Side-chain choices for an antibody Fv against a molybdopterin synthase subunit

The target is a bacterial molybdopterin synthase sulfur carrier subunit: MSSDVMIVVTVRLFAAPREFTGKSVIELSLPHGARLSDLIDRLSADYPGLGKYLPYSKLAINHAIAAPETILQNGDEVALLPPVGGG

The starting Fv is: VH: QVQLQQSGPELVKPGASVKISCKASGYTFTRAITNWVKQRPGQGLEWIGRILLRFGDTNYSEKFKGKATLTADKSSSTAYMHLSSLTSVDSAVYFCARIDLSFKSWTQEEYWGQGTSVTVSS VL: DILLTQSPAILSVSPGERVSLSCRASQSVKNNLHWYQQRTNGSPRPLIKYADELASGIPSRFSGSGSGTDFTLNINSVESEDIADYFCQQFVRYPLTFGAGTKLELK

Here is the predicted structure of the unmutated complex.
Amino acid sequence: MSSDVMIVVTVRLFAAPREFTGKSVIELSLPHGARLSDLIDRLSADYPGLGKYLPYSKLAINHAIAAPETILQNGDEVALLPPVGGG
Amino acid sequence: QVQLQQSGPELVKPGASVKISCKASGYTFTRAITNWVKQRPGQGLEWIGRILLRFGDTNYSEKFKGKATLTADKSSSTAYMHLSSLTSVDSAVYFCARIDLSFKSWTQEEYWGQGTSVTVSS
Amino acid sequence: DILLTQSPAILSVSPGERVSLSCRASQSVKNNLHWYQQRTNGSPRPLIKYADELASGIPSRFSGSGSGTDFTLNINSVESEDIADYFCQQFVRYPLTFGAGTKLELK
């Protein structure tokens, strides 16, 4: 079953999400083929209070802004950036 | 309007298993969190676990590992809970509660099913 | 596990009274606390989200306050339809936990 093929991604948190969770970094295992939106859903489930901030966050994969449908790769670094802070 | 419909009451003997369903109507959800909660008569609410509808990721309360198995069918927007090896302490009303992650605002509006009564009788 | 202690266990009131229900957490949950109403034979109904946000469709006589470990649900003028059990729930970490509830009843 494809569930035996997992990827590991690193999530970096800043501003309110970082303060809210008390974590600057979270590591997550996701099935191969997982999208950025799947990562967001997982974070919303595991950190319910964080879900309040997620619609307002920008998402970057390896320092580039990414769309929710983007397929994650093993070793990707995902940043939850504050919404248009200062502009 | 979102409504969660749970399967009907179960009356079973000790040692049996049951499978409770929780189906959303009015909308088809592809991204949702479904929580399951137990309520024994005259007692409070206990969280059993949650499942992510889209890819079936689960998290269980330690008390319910081995007792409950959560699954989902995203095509029918239905979550399931299988309870095994039933005994009298499993007699309770079981609720599903669901947060639809598809809404743009991510308001985290929470919808509850009507409850499913499970009675384990000797 | 985070223990939520609700008080009082039972509160008897007359219509029109202002009431306050308490929920205290064994450790900080910040603002990650929901309140639910459950009428006899009913399902839990969301009342207050994130300690102080009124849930959709809930009358303005309900309000919530608090942060950290001490939380309050207020009903500023009790109506007969408010007779129910009231539960707090934390969602800061697994397992999610509920308070034992406060039963609101008419005198």
């Amino acid at each position: 079953m494809s569930s035996d093929v997992m990827i590991v991604v690193t999530v970096r948190l800043f501003a309110a999400p970082r303060e809210f969770t008390g974590k600057s970094v979270i590591e997550l295992s996701l099935p191969h083929g997982a999208r950025l939106s799947d990562l967001i859903d997982r974070l919303s489930a595991d950190y319910p209070g964080l879900g309040k901030y997620l619609p307002y966050s920008k998402l970057a994969i390896n320092h580039a802004i990414a769309a929710p449908e983007t397929i994650l790769q093993n070793g990707d670094e995902v940043a939850l950036l504050p919404p248009v802070g200062g502009g | 309007q979102v409504q969660l419909q749970q399967s009907g009451p179960e009356l079973v003997k000790p040692g049996a298993s049951v499978k409770i369903s929780c189906k959303a109507s009015g909308y088809t959800f592809t991204r949702a969190i479904t929580n399951w909660v137990k309520q024994r008569p005259g007692q409070g609410l206990e969280w059993i676990g949650r499942i992510l509808l889209r890819f079936g990721d689960t998290n269980y309360s330690e008390k319910f590992k081995g007792k409950a198995t959560l699954t989902a069918d995203k095509s029918s927007s239905t979550a399931y809970m299988h309870l095994s090896s039933l005994t009298s302490v499993d007699s309770a009303v079981y609720f599903c509660a669901r947060i639809d992650l598809s809404f743009k605002s991510w308001t985290q509006e929470e919808y509850w099913g009507q409850g499913t009564s499970v009675t384990v009788s000797s | 596990d985070i223990l939520l202690t609700q008080s009082p266990a039972i509160l008897s009131v007359s219509p029109g009274e202002r009431v306050s229900l308490s929920c205290r957490a064994s450790q900080s949950v910040k603002n990650n606390l929901h309140w639910y109403q459950q009428r006899t034979n009913g399902s839990p109904r969301p009342l207050i989200k994130y300690a102080d946000e009124l849930a959709s469709g809930i009358p303005s006589r309900f309000s919530g306050s608090g942060s950290g470990t001490d939380f309050t649900l207020n009903i500023n003028s009790v109506e007969s339809e408010d007779i129910a059990d009231y539960f707090c729930q934390q969602f800061v970490r697994y397992p999610l936990t509920f308070g034992a509830g406060t039963k609101l009843e008419l005198k």

The heavy chain faces a target helix carrying Asp38, Asp41, Arg42, Ala45 and Asp46, while the light chain meets Phe20 and the stretch from Pro48 to Lys52. Binder residues are prefixed H: (heavy) or L: (light), and target residues have no prefix. Numbering is sequential along each chain. All structures and outcomes here are computational predictions, not measurements.

Round 1. If you make H:Phe55→Tyr and L:Lys30→Gly in this binder, predicted binding goes down. H:Phe55, in CDR-H2, lies against Pro31 and Asp38, and L:Lys30, in CDR-L1, hydrogen-bonds to the backbone of Glu19 and Phe20. Glycine cannot make those side-chain bonds, and tyrosine adds a hydroxyl to accommodate. The variant has no reliable pose, and either change could be responsible.

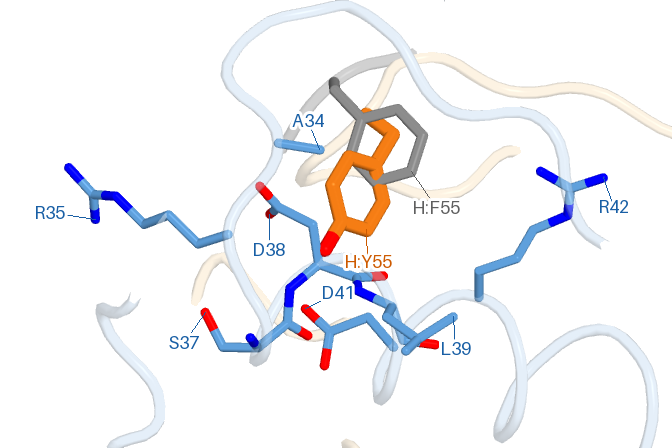
H:Phe55→Tyr laid onto the earlier pose near Asp38 and Arg42, with the old side chain gray, the new one orange and target residues blue. Each close-up shows one of several predicted models, with close polar atoms joined by dashes; the text follows the consensus of the predictions, so the two can differ.

Round 2. Introducing H:Phe55→Ile, H:Ser105→Arg and L:Glu53→Arg is predicted to leave binding about intact. Isoleucine keeps Asp38 but loses Pro31, and H:105 in CDR-H3 only grazes Pro55 with either side chain. The charge reversal in CDR-L2 removes the salt bridge to Lys52. The contacts do not explain why these losses are tolerated. The starting design remains the running best.

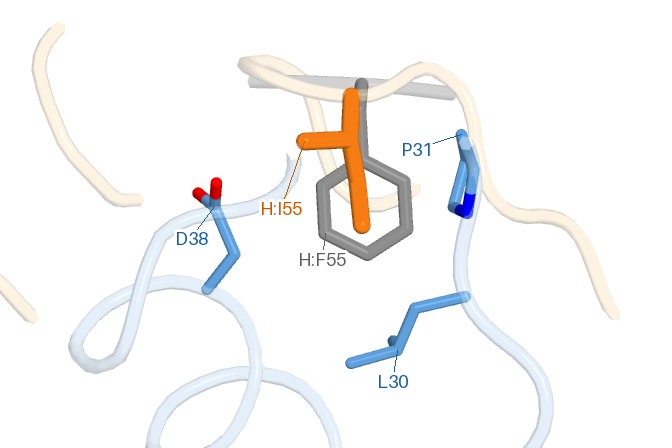
H:Phe55→Ile with Leu30, Pro31 and Asp38.

Round 3. H:Arg31→Glu is predicted to be unfavorable for binding. This CDR-H1 arginine rests on Ser37 and forms a salt bridge with Asp41. The variant cannot be placed with confidence, probably because glutamate turns that attraction into repulsion on an acidic face of the helix. Arginine stays.

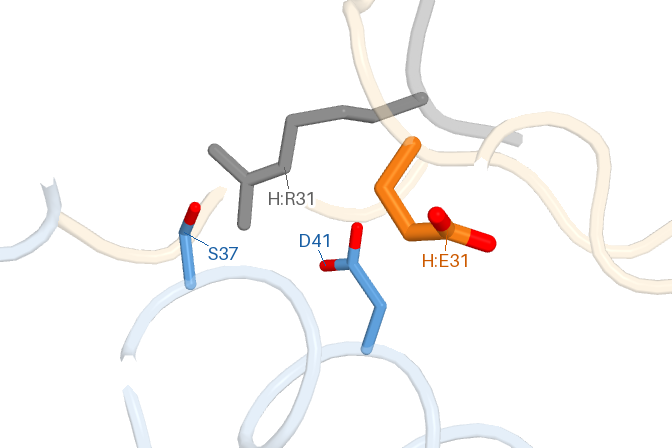
H:Arg31→Glu laid onto the earlier pose beside Ser37 and Asp41.

Round 4. With H:Leu52→Phe, H:Leu101→Val and L:Lys30→Arg, predicted binding goes down. H:Leu52 in CDR-H2 sits against Arg42 and Ala45, H:Leu101 in CDR-H3 touches Asp41, and L:Lys30 bonds to target backbone. Phenylalanine may crowd the helix and valine may fall short of it, but no dependable pose emerges to check either idea. None is kept.

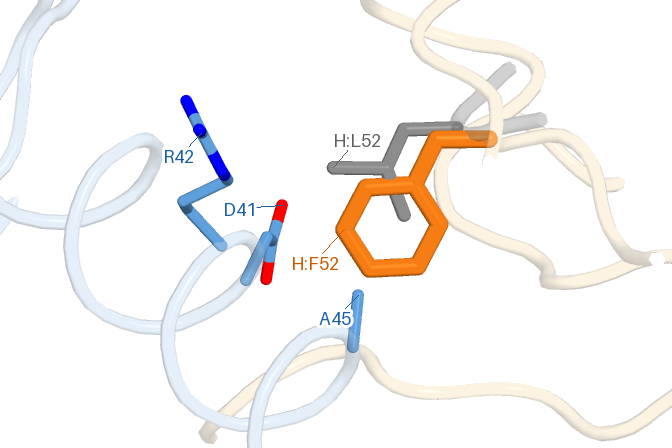
H:Leu52→Phe with Asp41, Arg42 and Ala45.

Round 5. Introducing L:Tyr50→Trp is predicted to raise binding. The CDR-L2 tyrosine contacts only Lys52, whereas tryptophan also covers Gly49 and Gly51. Glycines leave the backbone exposed, which plausibly suits a broad, flat ring. Nearby, L:Tyr94 gains Pro48, and L:Lys30 gains packing on Phe20 while losing its bond to Glu19. This variant becomes the running best.

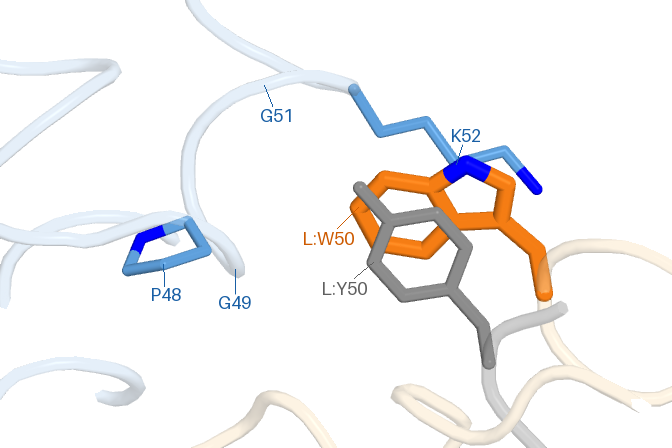
L:Tyr50→Trp with Pro48, Gly49, Gly51 and Lys52.

Round 6. The pair H:Leu52→Phe and H:Asp57→Leu is predicted to be strongly unfavorable. In the running best, H:Leu52 touches Asp41 and Ala45, and H:Asp57, also in CDR-H2, pairs with Arg42. Leucine would relieve the aspartate's closeness to Asp46 but forfeit that salt bridge. The lost charge or the added bulk may be the problem; the pose is too uncertain to say. Both are dropped.

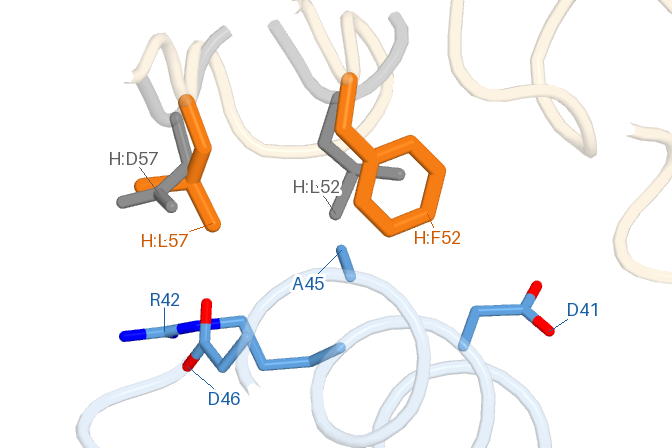
H:Leu52→Phe and H:Asp57→Leu with Asp41, Arg42, Ala45 and Asp46.

Round 7. If you make H:Arg31→His, predicted binding stays about where it is. The salt bridge to Asp41 gives way to a hydrogen bond, and the ring lies against Ser37 and Asp41. Together with round 3, this suggests that a hydrogen-bond donor is enough here, while a negative charge is poorly tolerated. The running best keeps arginine.

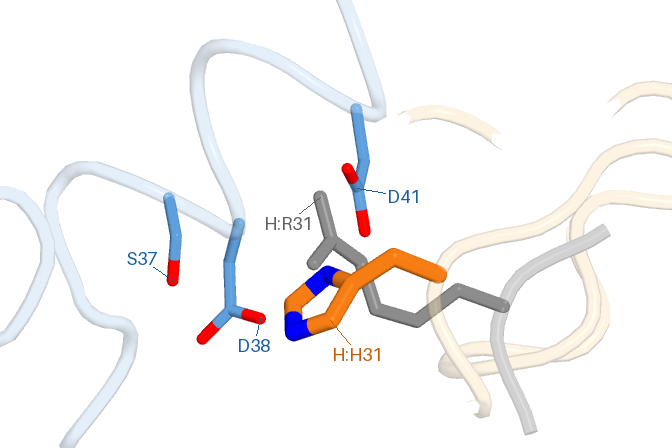
H:Arg31→His with Ser37, Asp38 and Asp41.

Round 8. Introducing H:Arg54→Thr, L:Trp50→Tyr and L:Phe91→Leu is predicted to lower binding sharply. The changes remove a CDR-H2 salt bridge to Asp38, shrink the ring over Gly49, Gly51 and Lys52, and shrink the CDR-L3 residue on Pro48 and Gly49. No trustworthy pose results. Undoing round 5 probably contributes, though the three effects cannot be separated. The running best is unchanged.

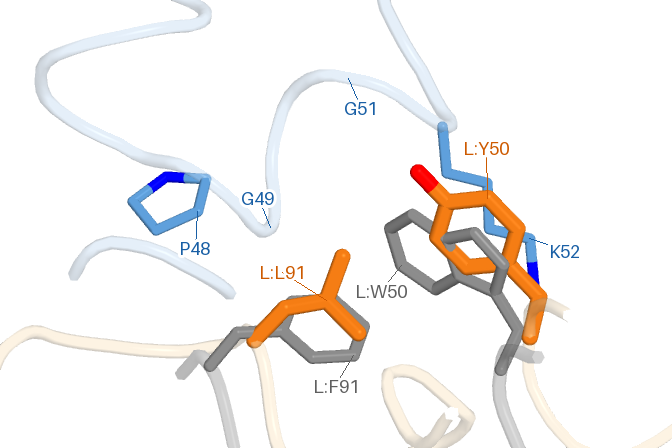
L:Trp50→Tyr and L:Phe91→Leu with Pro48, Gly49, Gly51 and Lys52.

Round 9. H:Leu52→Phe with L:Glu53→Asp is predicted to be strongly unfavorable, and is not kept. Aspartate retains the charge that pairs with Lys52 but has less reach, and the complex is not confidently modelled. Since round 2 tolerates losing that salt bridge, suspicion falls on H:Phe52 crowding Asp41 and Ala45. It has accompanied a predicted loss each time, though never as the sole change.

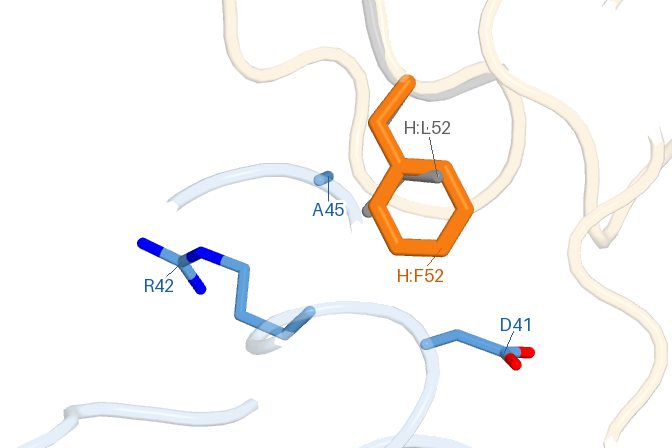
H:Leu52→Phe beside Asp41, Arg42 and Ala45.

Round 10. If you make L:Lys30→Arg and L:Phe91→Ser, predicted binding falls steeply. L:Lys30 lies against Phe20, and L:Phe91 covers Pro48 and Gly49. A small, polar serine would probably leave the proline uncovered, but the arginine may also contribute, and the variant has no settled pose. Neither is carried forward.

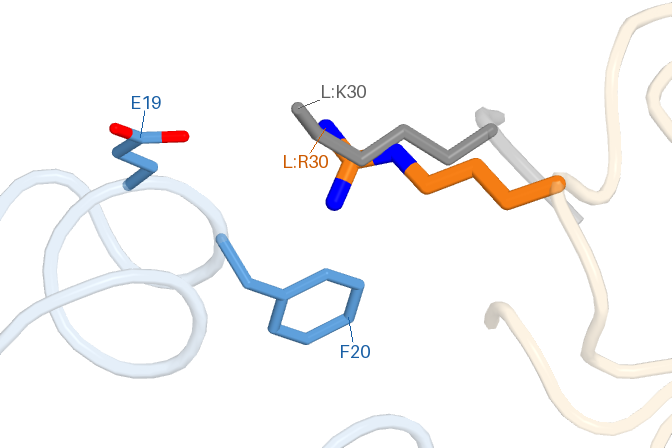
L:Lys30→Arg with Glu19 and Phe20.

Round 11. Introducing H:Phe103→Tyr and H:Lys104→Pro is predicted to raise binding. Neither original CDR-H3 residue makes steady contact with the target. Now tyrosine reaches Ser37, Ile40, Leu59 and Pro68, and proline also meets Pro68. H:Trp106 gains Ile40 and Leu54 while leaving Tyr56. Proline may hold the loop in a shape that presents both aromatics to this largely nonpolar patch, but the credit belongs to the pair. Both enter the running best.

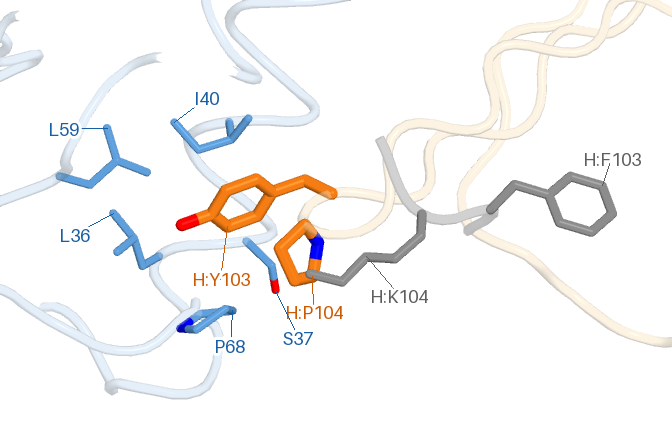
H:Phe103→Tyr and H:Lys104→Pro, with the old binder laid onto the new pose, near Ser37, Ile40, Leu59 and Pro68.

Round 12. The combination of L:Asn31→Glu and L:Val92→Tyr is predicted to be favorable. In CDR-L1, asparagine only brushes Lys52, whereas the longer, oppositely charged glutamate lies against it. In CDR-L3, tyrosine keeps valine's contact with Phe20 but offers a larger aromatic surface, and neighboring L:Arg93 gains a hydrogen bond to the Phe20 backbone. Either substitution could supply the benefit, and both are carried forward.

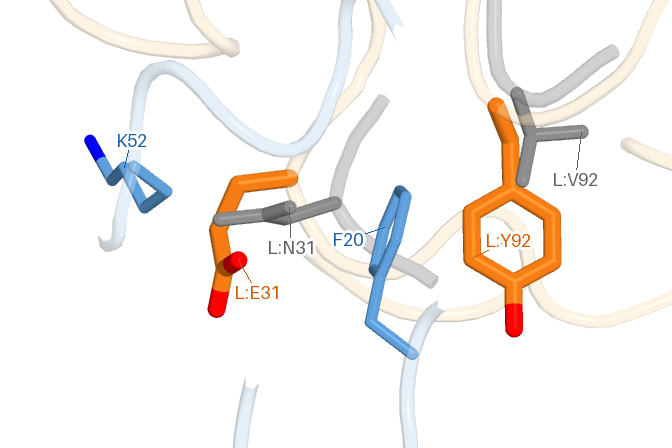
L:Val92→Tyr and L:Asn31→Glu with Phe20 and Lys52.

Round 13. With H:Ile33→His and L:Glu31→Gln, predicted binding drops sharply. Histidine in CDR-H1 still touches Ala45, and glutamine hydrogen-bonds to Lys52 but lacks the complementary charge. H:Arg50 loses its bond to the Ala45 backbone, and H:Asp57 no longer packs against Arg42. A polar ring replacing isoleucine may disturb this cluster, although the glutamine cannot be cleared. Both are dropped.

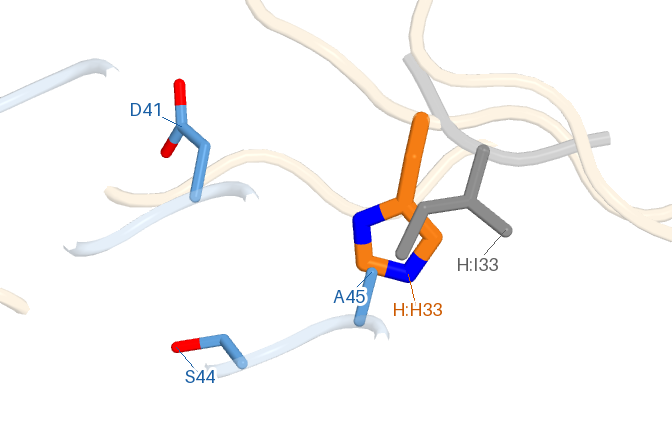
H:Ile33→His with Asp41, Ser44 and Ala45.

Round 14. Introducing L:Asn32→Phe is predicted to lower binding. This CDR-L1 asparagine touches Phe20, and phenylalanine keeps that contact while adding Lys52 and Tyr53. The contacts alone do not explain the decline, and show that touching more of the target need not help. The running best stands.

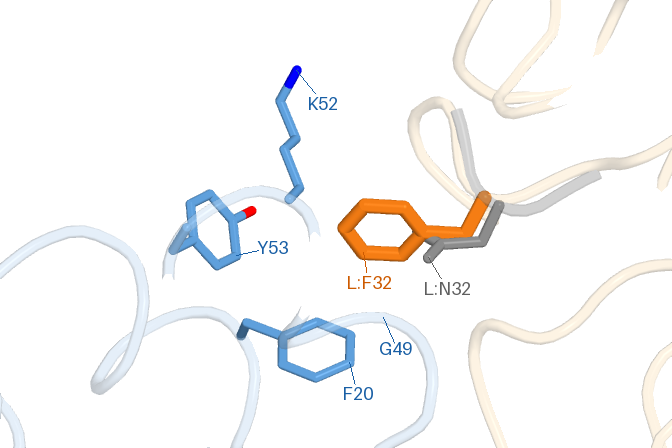
L:Asn32→Phe with Phe20, Gly49, Lys52 and Tyr53.

Round 15. The set H:Arg54→Thr, L:Asn32→Phe and L:Phe91→Leu is predicted to be favorable and becomes the running best. Threonine trades the Asp38 salt bridge for packing on Asp38 and Asp41 and a hydrogen bond to Asp41. L:Leu91 keeps Pro48 but leaves Gly49, which L:Phe32 now reaches along with Phe20, Lys52 and Tyr53. Elsewhere, H:Ile33, H:Leu52 and H:Phe55 gain contacts, while H:Tyr103 loses Ile40 and Leu59 and H:Pro104 leaves Pro68.

The smaller leucine may make room for the ring that fares poorly alone in round 14, though the threonine could also account for the gain. H:Thr54 and L:Leu91 both appear in round 8, without L:Trp50 or L:Phe32 and on an earlier background, so their value seems to depend on context.

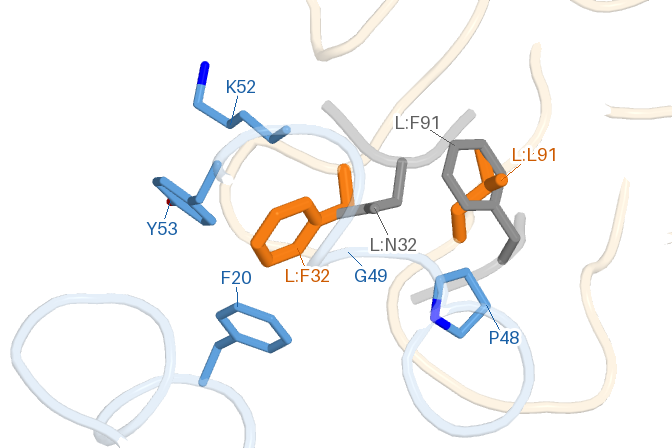
L:Asn32→Phe and L:Phe91→Leu with Phe20, Pro48, Gly49, Lys52 and Tyr53.

The best design overall comes from round 15, with a confidently modelled interface and far better predicted binding than the start: VH: QVQLQQSGPELVKPGASVKISCKASGYTFTRAITNWVKQRPGQGLEWIGRILLTFGDTNYSEKFKGKATLTADKSSSTAYMHLSSLTSVDSAVYFCARIDLSYPSWTQEEYWGQGTSVTVSS VL: DILLTQSPAILSVSPGERVSLSCRASQSVKEFLHWYQQRTNGSPRPLIKWADELASGIPSRFSGSGSGTDFTLNINSVESEDIADYFCQQLYRYPLTFGAGTKLELK

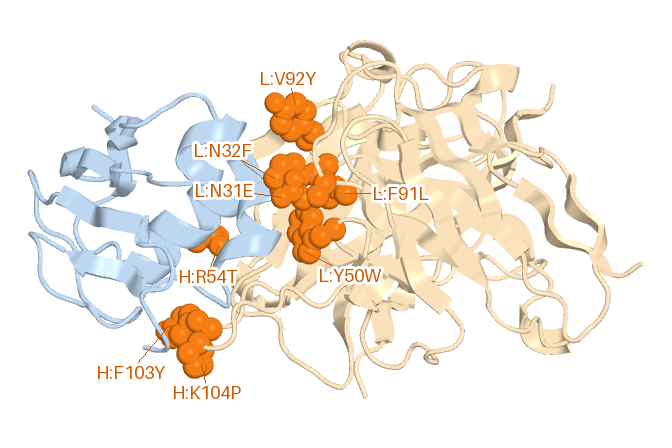
The whole final complex, with the target pale blue, the binder pale orange and side chains that differ from the start as orange spheres.

Along the target's charged helix, the predictions favor hydrogen-bond donors toward Asp41: arginine or histidine at H:31 and, in the final context, threonine at H:54. The best design also pairs H:Arg50 with Asp46 and H:Asp57 with Arg42, and keeps aliphatic H:Ile33 and H:Leu52 over Ala45. In CDR-H3, the favored H:Tyr103 and H:Pro104 pair accompanies H:Trp106 settling onto Ile40 and Leu54.

On the light-chain side, the predictions favor aromatic cover. L:Trp50 over Gly49, Gly51 and Lys52 is the only gain traced to a single substitution. L:Tyr92 on Phe20 is favored together with acidic L:Glu31 beside Lys52, and L:Phe32 only alongside L:Leu91 and H:Thr54.

The predictions argue against glutamate at H:31 and against L:Phe32 on its own. Less certainly, because they were tried only in combinations, they disfavor phenylalanine at H:52, histidine at H:33, leucine at H:57, serine at L:91 and replacing L:Lys30.